# Antibody replacements against an Actinomycetota toxin

The target is a toxin from Actinomycetota, possibly a single domain of it: MEIRSSARKHGVSDADMRHAVEYAVHEGEIDDDAPWRVLYLGPDTAGNLLEVITVEDDDGDEVVIHAMKMRPKYFPLLARGR

The starting antibody Fv, with its heavy and light chains each numbered sequentially: VH: QVQLQESGPGLVKPSETLSLTCTVSGFLATNHRLHWVRQAPGKGLEWLGVIDKREKTDYNTPFTSRLTISVDTSKNQFSLKLSSVTAADTAVYYCARNKLRTIFHWGQGTLVTVSS VL: EIVLTQSPDFQSVTPKEKVTITCRASQSVSNKLHWYQQKPDQSPKLLIKHISKSLSGIPSRFSGSGSGTDFTLTINSLEAEDAATYYCQQNDETPYTFGQGTKLEIK

Computed backbone of the complex, before any changes:
Amino acid sequence: MEIRSSARKHGVSDADMRHAVEYAVHEGEIDDDAPWRVLYLGPDTAGNLLEVITVEDDDGDEVVIHAMKMRPKYFPLLARGR
Amino acid sequence: QVQLQESGPGLVKPSETLSLTCTVSGFLATNHRLHWVRQAPGKGLEWLGVIDKREKTDYNTPFTSRLTISVDTSKNQFSLKLSSVTAADTAVYYCARNKLRTIFHWGQGTLVTVSS
Amino acid sequence: EIVLTQSPDFQSVTPKEKVTITCRASQSVSNKLHWYQQKPDQSPKLLIKHISKSLSGIPSRFSGSGSGTDFTLTINSLEAEDAATYYCQQNDETPYTFGQGTKLEIK
């Protein structure tokens, strides 16, 4: 899993991004069509919830394009499992 | 921990409707593209169709009049119904999920025999 | 509909040898050509996506190449566990289609 420089702009470490994806409590597609981004909601290594967004590049690699502390707009996905 | 498991009758009579359920765990069925694929004994893989997160379906051409794929969000399941079956519909049926753009997660498959 | 034609249908090969399996598409599928391995009585397993991208945990002896309509799966130094049927698959347009399969037996 590759990490784009844009994903680092909110100060989340690469290790914490990888941890949040690996132990995600929510994984879901965001877009109806391409680029078919995936949203992960999961803990960093200290247990704080992150939002992490990935996309598939032209080579087929999953690339992290966004990572930050989970915003309140995503709380419903955790409360309902949706 | 993503898992898919097919279930349903192993035997279906000709002209009846084949009905299968895929129970998923480790993800919500409504959040992903979900496929049915089948394989007749000794033959190759045949893609049957897909359902997306908006419940939009797309079916392989020979099946457009007989196939229904649907999702049950309350049970975290999706299903296949194939009407008017014949012996040619005898196959192992797989449910499957995308990882990114490609089918990556597969159920173990279930054999359905169409016989009198 | 996009037809994928594999060659050969069947091959019996000695361990340690190199195997080449071809897949030809009836029209361009861009880079949306993928390879699956299916061992007897098992579900298919994705080996390579987008022509040449190997999945995590796939042995390095598996590689893919090609472009447009002509694609190749190469298995260097075959091992006994590679006895399986191999399928190419396209998802450039619906209906998604598989090749007819190539069955490998290891002597």
């Amino acid at each position: 899993m590759e990490i784009r420089s844009s994903a680092r702009k909110h100060g989340v470490s690469d290790a914490d991004m990888r941890h949040a994806v690996e132990y995600a409590v929510h994984e879901g597609e965001i877009d109806d069509d391409a680029p078919w981004r995936v949203l992960y909601l999961g803990p960093d290594t200290a247990g704080n919830l992150l939002e992490v967004i990935t996309v598939e590049d032209d080579d087929g690699d999953e690339v992290v394009i966004h990572a930050m502390k989970m915003r309140p707009k995503y709380f419903p996905l955790l409360a309902r499992g949706r | 921990q993503v898992q898919l498991q097919e279930s349903g009758p192993g035997l279906v009579k000709p002209s009846e409707t084949l009905s299968l359920t895929c129970t998923v765990s480790g993800f919500l069925a409504t959040n992903h593209r979900l496929h049915w694929v089948r394989q007749a004994p000794g033959k190759g893989l045949e893609w049957l169709g897909v359902i997306d997160k908006r419940e939009k379906t797309d079916y392989n051409t020979p099946f457009t009049s007989r196939l229904t794929i649907s999702v049950d969000t309350s049970k975290n399941q999706f299903s296949l119904k194939l009407s008017s079956v014949t012996a040619a519909d005898t196959a192992v049926y797989y449910c499957a999920r995308n990882k990114l753009r490609t089918i990556f997660h597969w159920g173990q498959g279930t054999l359905v025999t169409v016989s009198s | 509909e996009i037809v994928l034609t594999q060659s050969p249908d069947f091959q019996s090969v000695t361990p340690k040898e190199k195997v080449t399996i071809t897949c030809r598409a009836s029209q361009s599928v861009s880079n949306k050509l993928h390879w699956y391995q299916q061992k007897p009585d098992q579900s298919p397993k994705l080996l390579i996506k987008h022509i040449s991208k190997s999945l995590s945990g796939i042995p390095s002896r598996f590689s893919g190449s090609g472009s447009g309509t002509d694609f190749t799966l190469t298995i260097n130094s075959l091992e006994a566990e590679d006895a399986a049927t191999y399928y190419c698959q396209q998802n450039d347009e619906t209906p998604y289609t598989f090749g007819q399969g190539t069955k490998l037996e290891i002597k």

Every structure and outcome here is a computer prediction, unconfirmed by experiment.

## Mutant 1

Q: What does heavy Lys53Ile do to the starting design?

A: The modelled interaction gets much stronger, and the replacement is kept. In CDR-H2, lysine touches target Glu29 and forms a salt bridge with Asp32. Isoleucine lies against target Glu29 and Asp31, while heavy Arg33 gains a hold on Glu29 and heavy Arg54 switches its salt bridge from Asp32 to Asp31. Better fit appears to outweigh the lost charge.

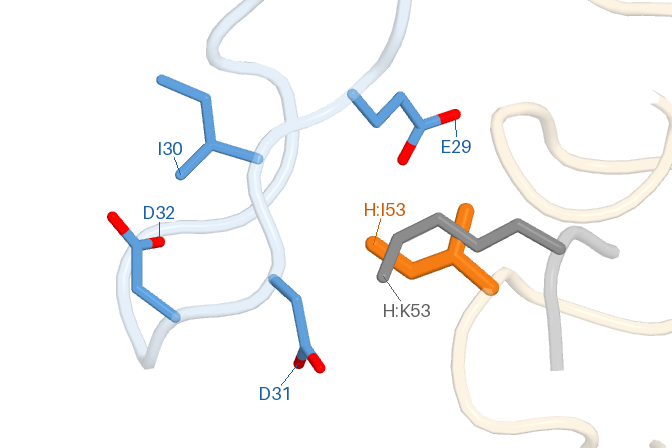
Heavy Lys53Ile, with the old side chain gray, the new one orange and target Glu29, Ile30, Asp31 and Asp32 blue. Dashes in these pictures mark polar contacts in a single prediction; the text counts only contacts that most of the models share.

## Mutant 2

Q: How does heavy Arg54Asp compare with the best design so far?

A: The predicted interaction is far weaker. This CDR-H2 arginine pairs with target Asp31 and Asp33 and hydrogen-bonds to the Asp32 backbone. Aspartate probably repels this acidic loop, although the mutant cannot be placed reliably.

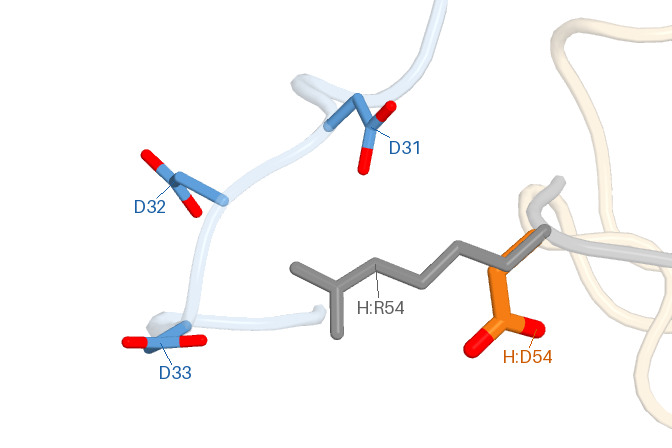
Heavy Arg54Asp, laid onto the earlier pose, with target Asp31, Asp32 and Asp33.

## Mutant 3

Q: What follows from heavy Arg33Val with heavy Arg101Ala?

A: Together they greatly weaken the modelled interaction. In CDR-H1, valine gives up arginine's bonds to target Glu29 and its contact with Trp36. In CDR-H3, alanine still touches target Trp36 but loses Glu56. Both remove positive charge near acids, so neither can be singled out.

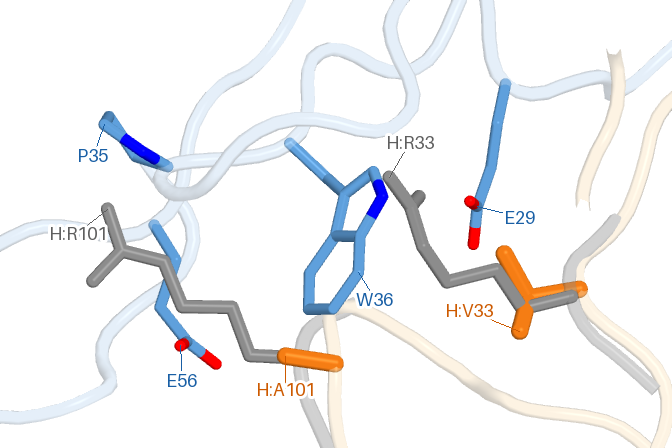
Heavy Arg33Val and Arg101Ala with target Glu29, Pro35, Trp36 and Glu56.

## Mutant 4

Q: How does heavy Asn98Met, in CDR-H3, fare?

A: The computed interaction gets weaker. Methionine rests against target Trp36, which asparagine only grazes, but heavy Arg101 loses its hydrogen bond to the target Glu56 backbone. The longer side chain may disturb the loop.

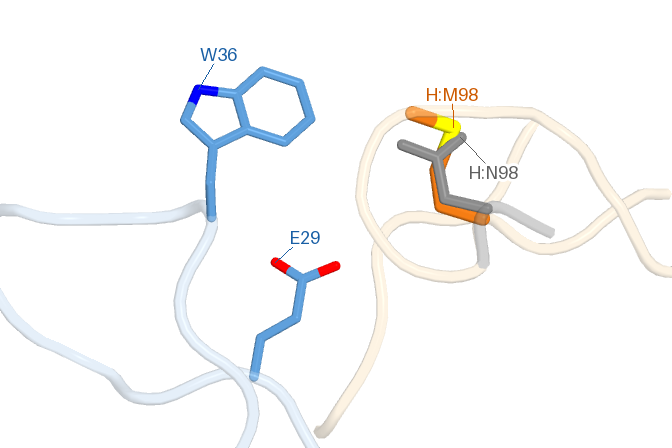
Heavy Asn98Met with target Glu29 and Trp36.

## Mutant 5

Q: What is the effect of light Asn31Asp, in CDR-L1?

A: It makes the modelled interaction much weaker. Asparagine hydrogen-bonds to the backbone of target Asp58, whereas aspartate hardly reaches that residue. Exchanging a hydrogen-bond donor for a negative charge beside an acid is the likely cost.

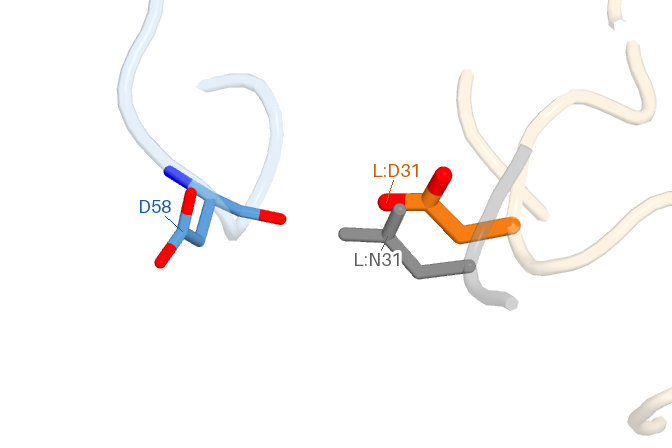
Light Asn31Asp with target Asp58.

## Mutant 6

Q: What happens with heavy Asp52Thr and light Ser54Leu?

A: The predicted interaction strengthens, and both are carried forward. Threonine touches and hydrogen-bonds to target Asp32, where aspartate makes no lasting contact. Light position 54, in CDR-L2, has no stable target contact either way. That suggests threonine matters more, but neither replacement is tested alone.

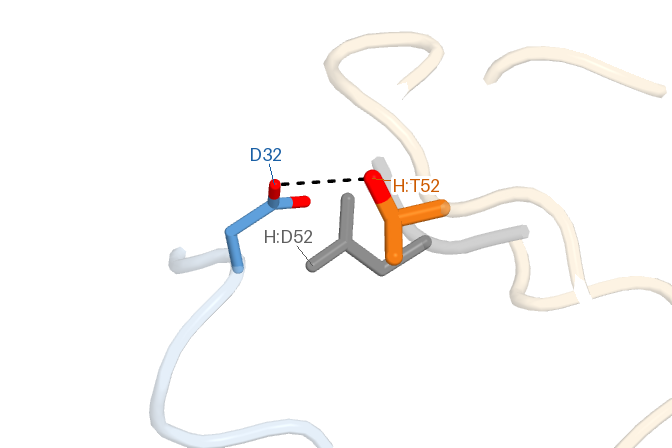
Heavy Asp52Thr with target Asp32.

## Mutant 7

Q: What does heavy Leu100Val do in CDR-H3?

A: A weaker modelled interaction results. Leucine sits against target Val38, Glu56 and Glu62, and the shorter valine trades Glu62 for Trp36. Leucine's shape may suit this surface better, even though other binder residues gain contacts.

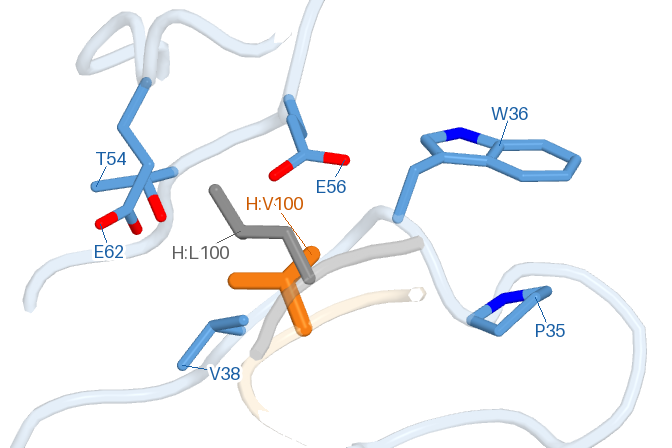
Heavy Leu100Val with target Pro35, Trp36, Val38, Thr54, Glu56 and Glu62.

## Mutant 8

Q: How does heavy Ile53Arg compare?

A: The predicted interaction is about the same, so isoleucine stays. Arginine keeps contact with target Ile30 and forms a salt bridge with Asp32, but heavy Arg33 loses backbone hydrogen bonds with target Glu29 and Asp32. Gains and losses seem to cancel.

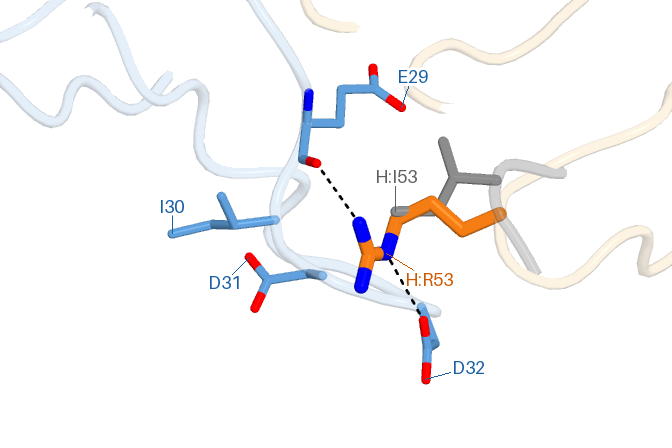
Heavy Ile53Arg with target Glu29, Ile30, Asp31 and Asp32.

## Mutant 9

Q: What comes of heavy Thr52Arg?

A: The modelled interaction weakens. A salt bridge to target Asp32 replaces threonine's close contact and hydrogen bond, while heavy Arg33 and Ile53 lose backbone hydrogen bonds. Arginine's bulk may unsettle these neighbours.

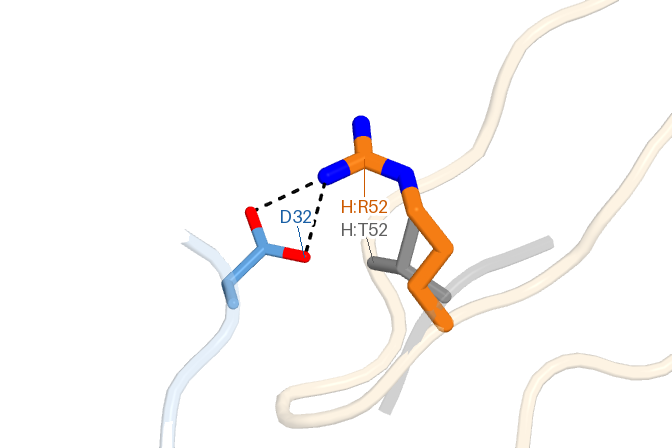
Heavy Thr52Arg with target Asp32.

## Mutant 10

Q: How does heavy Arg33Tyr fare?

A: The computed interaction becomes far weaker. Tyrosine lies against target Glu29, Asp32 and Trp36 but cannot supply arginine's salt bridge to Glu29. The binder shifts, and heavy Arg101 loses its bonds to target Glu56. Aromatic contact seems a poor substitute for charge here.

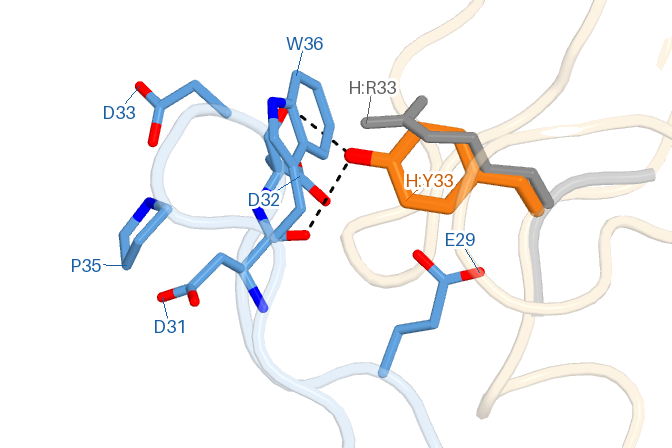
Heavy Arg33Tyr with target Glu29, Asp31, Asp32, Asp33, Pro35 and Trp36.

## Mutant 11

Q: What does heavy Asn98Asp do?

A: It sharply weakens the predicted interaction. Asparagine only brushes target Glu29, but aspartate puts a like charge beside it, probably causing repulsion. As with methionine, heavy Arg101 loses its hydrogen bond to the target Glu56 backbone.

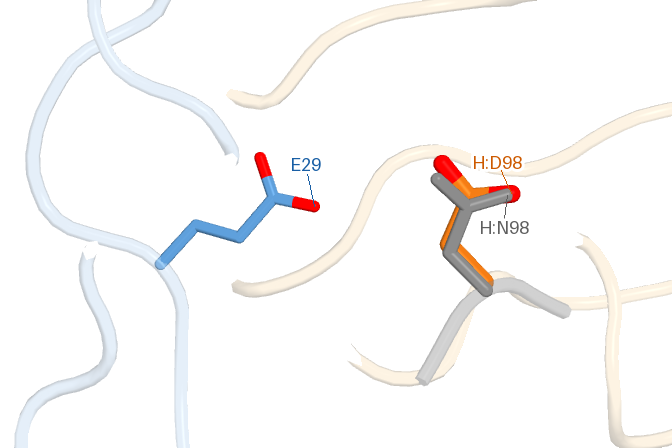
Heavy Asn98Asp with target Glu29.

## Mutant 12

Q: What is the effect of heavy Arg33Gln?

A: The modelled interaction is weaker. Glutamine retains the backbone hydrogen bond with target Glu29 but loses the salt bridge and the contacts with Asp32 and Pro35. A neutral polar residue apparently does only part of arginine's job.

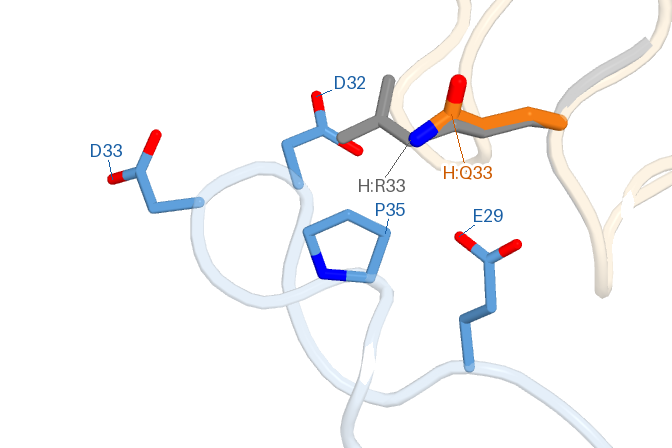
Heavy Arg33Gln with target Glu29, Asp32, Asp33 and Pro35.

## Mutant 13

Q: What happens when heavy Arg33Val accompanies heavy Arg54Asn?

A: The predicted interaction gets much weaker. Valine scarcely reaches target Glu29, asparagine hydrogen-bonds to target Asp32 without arginine's close packing, and the binder moves. Other results at heavy position 33 implicate valine, though its share is not isolated.

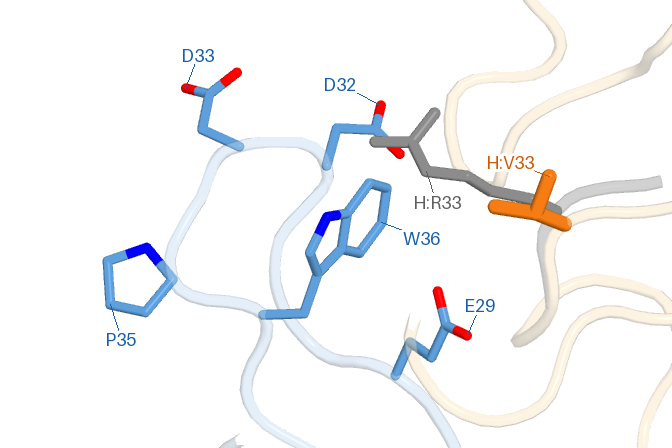
Heavy Arg33Val with target Glu29, Asp32, Asp33, Pro35 and Trp36.

## Mutant 14

Q: How do heavy Ile53Leu and heavy Leu100Ile fare together?

A: They leave the modelled interaction far weaker. Heavy position 53 loses target Asp31, while position 100 keeps the same partners. Heavy Arg33, Thr52 and Arg101 also shed contacts. Altered branching may matter, but these modest changes do not explain so large a drop.

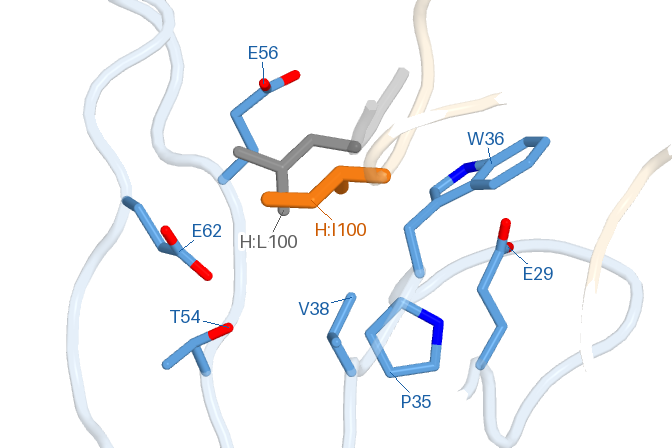
Heavy Leu100Ile with target Glu29, Pro35, Trp36, Val38, Thr54, Glu56 and Glu62.

## Mutant 15

Q: What follows from heavy Arg33Asp with light His50Lys?

A: The computed interaction weakens greatly. The binder adopts a different pose, with aspartate losing arginine's contacts and merely grazing target Glu27. In CDR-L2, lysine bonds to the target Gly60 backbone but lacks histidine's hydrogen bond to Glu56. Charge reversal is a plausible cause, though either replacement could contribute.

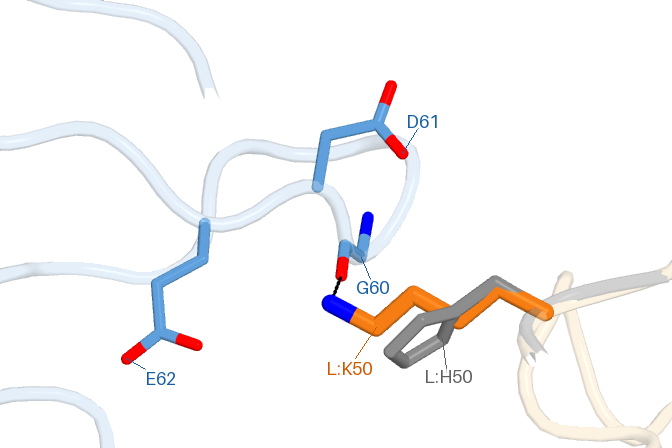
Light His50Lys, with the old binder laid onto the new pose, beside target Gly60, Asp61 and Glu62.

## Mutant 16

Q: What does the framework replacement light Lys49His do?

A: The modelled interaction is essentially unchanged, and lysine stays. Histidine loses the salt bridge to target Glu56 and only skims Gly60, while heavy Arg33 gains contacts. Either those compensate or the lysine contributes little.

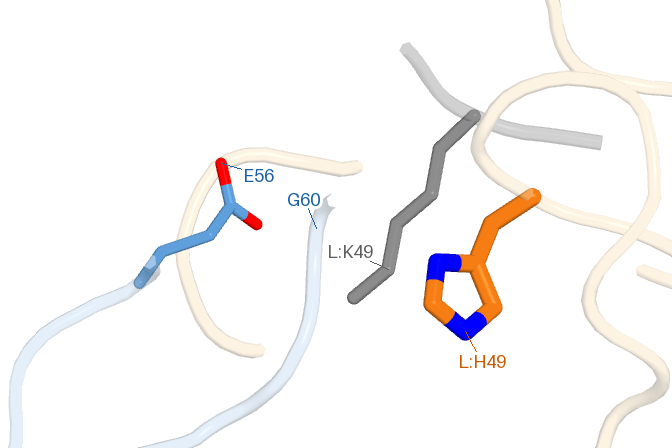
Light Lys49His with target Glu56 and Gly60.

## Mutant 17

Q: How does heavy Leu34Gly, in CDR-H1, compare?

A: The predicted interaction gets stronger, and glycine is kept. Neither residue makes lasting target contact, but heavy His32 now meets target Gly28, and heavy Arg101 hydrogen-bonds to the target Asp57 backbone. The effect is presumably indirect, perhaps through how the loops settle.

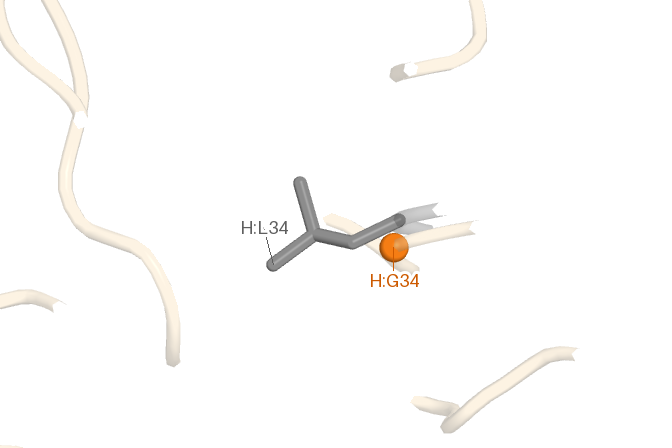
Heavy Leu34Gly, with no target residue near enough to draw.

## Mutant 18

Q: What does heavy Ile53Lys do to the best design so far?

A: Restoring lysine weakens the modelled interaction. It engages target Glu29 but loses isoleucine's contact with Ile30 and the backbone hydrogen bond with Asp32. Positive charge alone again seems insufficient here.

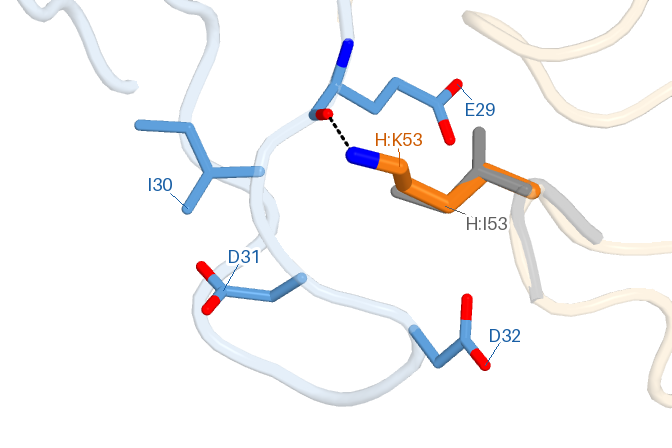
Heavy Ile53Lys with target Glu29, Ile30, Asp31 and Asp32.

## What the target wants from a binder

The best design overall carries heavy Leu34Gly, Asp52Thr and Lys53Ile plus light Ser54Leu, and its predicted interaction is much stronger than the starting design's: VH: QVQLQESGPGLVKPSETLSLTCTVSGFLATNHRGHWVRQAPGKGLEWLGVITIREKTDYNTPFTSRLTISVDTSKNQFSLKLSSVTAADTAVYYCARNKLRTIFHWGQGTLVTVSS VL: EIVLTQSPDFQSVTPKEKVTITCRASQSVSNKLHWYQQKPDQSPKLLIKHISKLLSGIPSRFSGSGSGTDFTLTINSLEAEDAATYYCQQNDETPYTFGQGTKLEIK

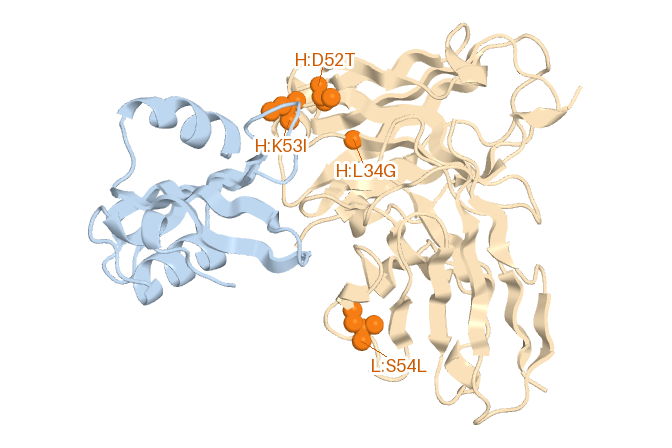
The final complex, with the target pale blue, the binder pale orange and side chains that differ from the start as orange spheres.

The predictions favor well-placed arginines against this acidic surface. Heavy Arg33 pairs with target Glu29, and every mutant replacing it fares worse. Heavy Arg54 meets target Asp32, heavy Arg101 pairs with target Glu56, and heavy Arg97, never varied, pairs with target Glu27.

Between these charges, the predictions favor fit: a small polar threonine at heavy 52, isoleucine at heavy 53 (with arginine about equal), and leucine at heavy 100. They also prefer neutral asparagine at heavy 98 and light 31, and glycine over leucine at heavy 34.

They argue against new acidic residues near the target's acids, bulkier side chains at heavy 52 or 98, and treating leucine, isoleucine and valine as interchangeable.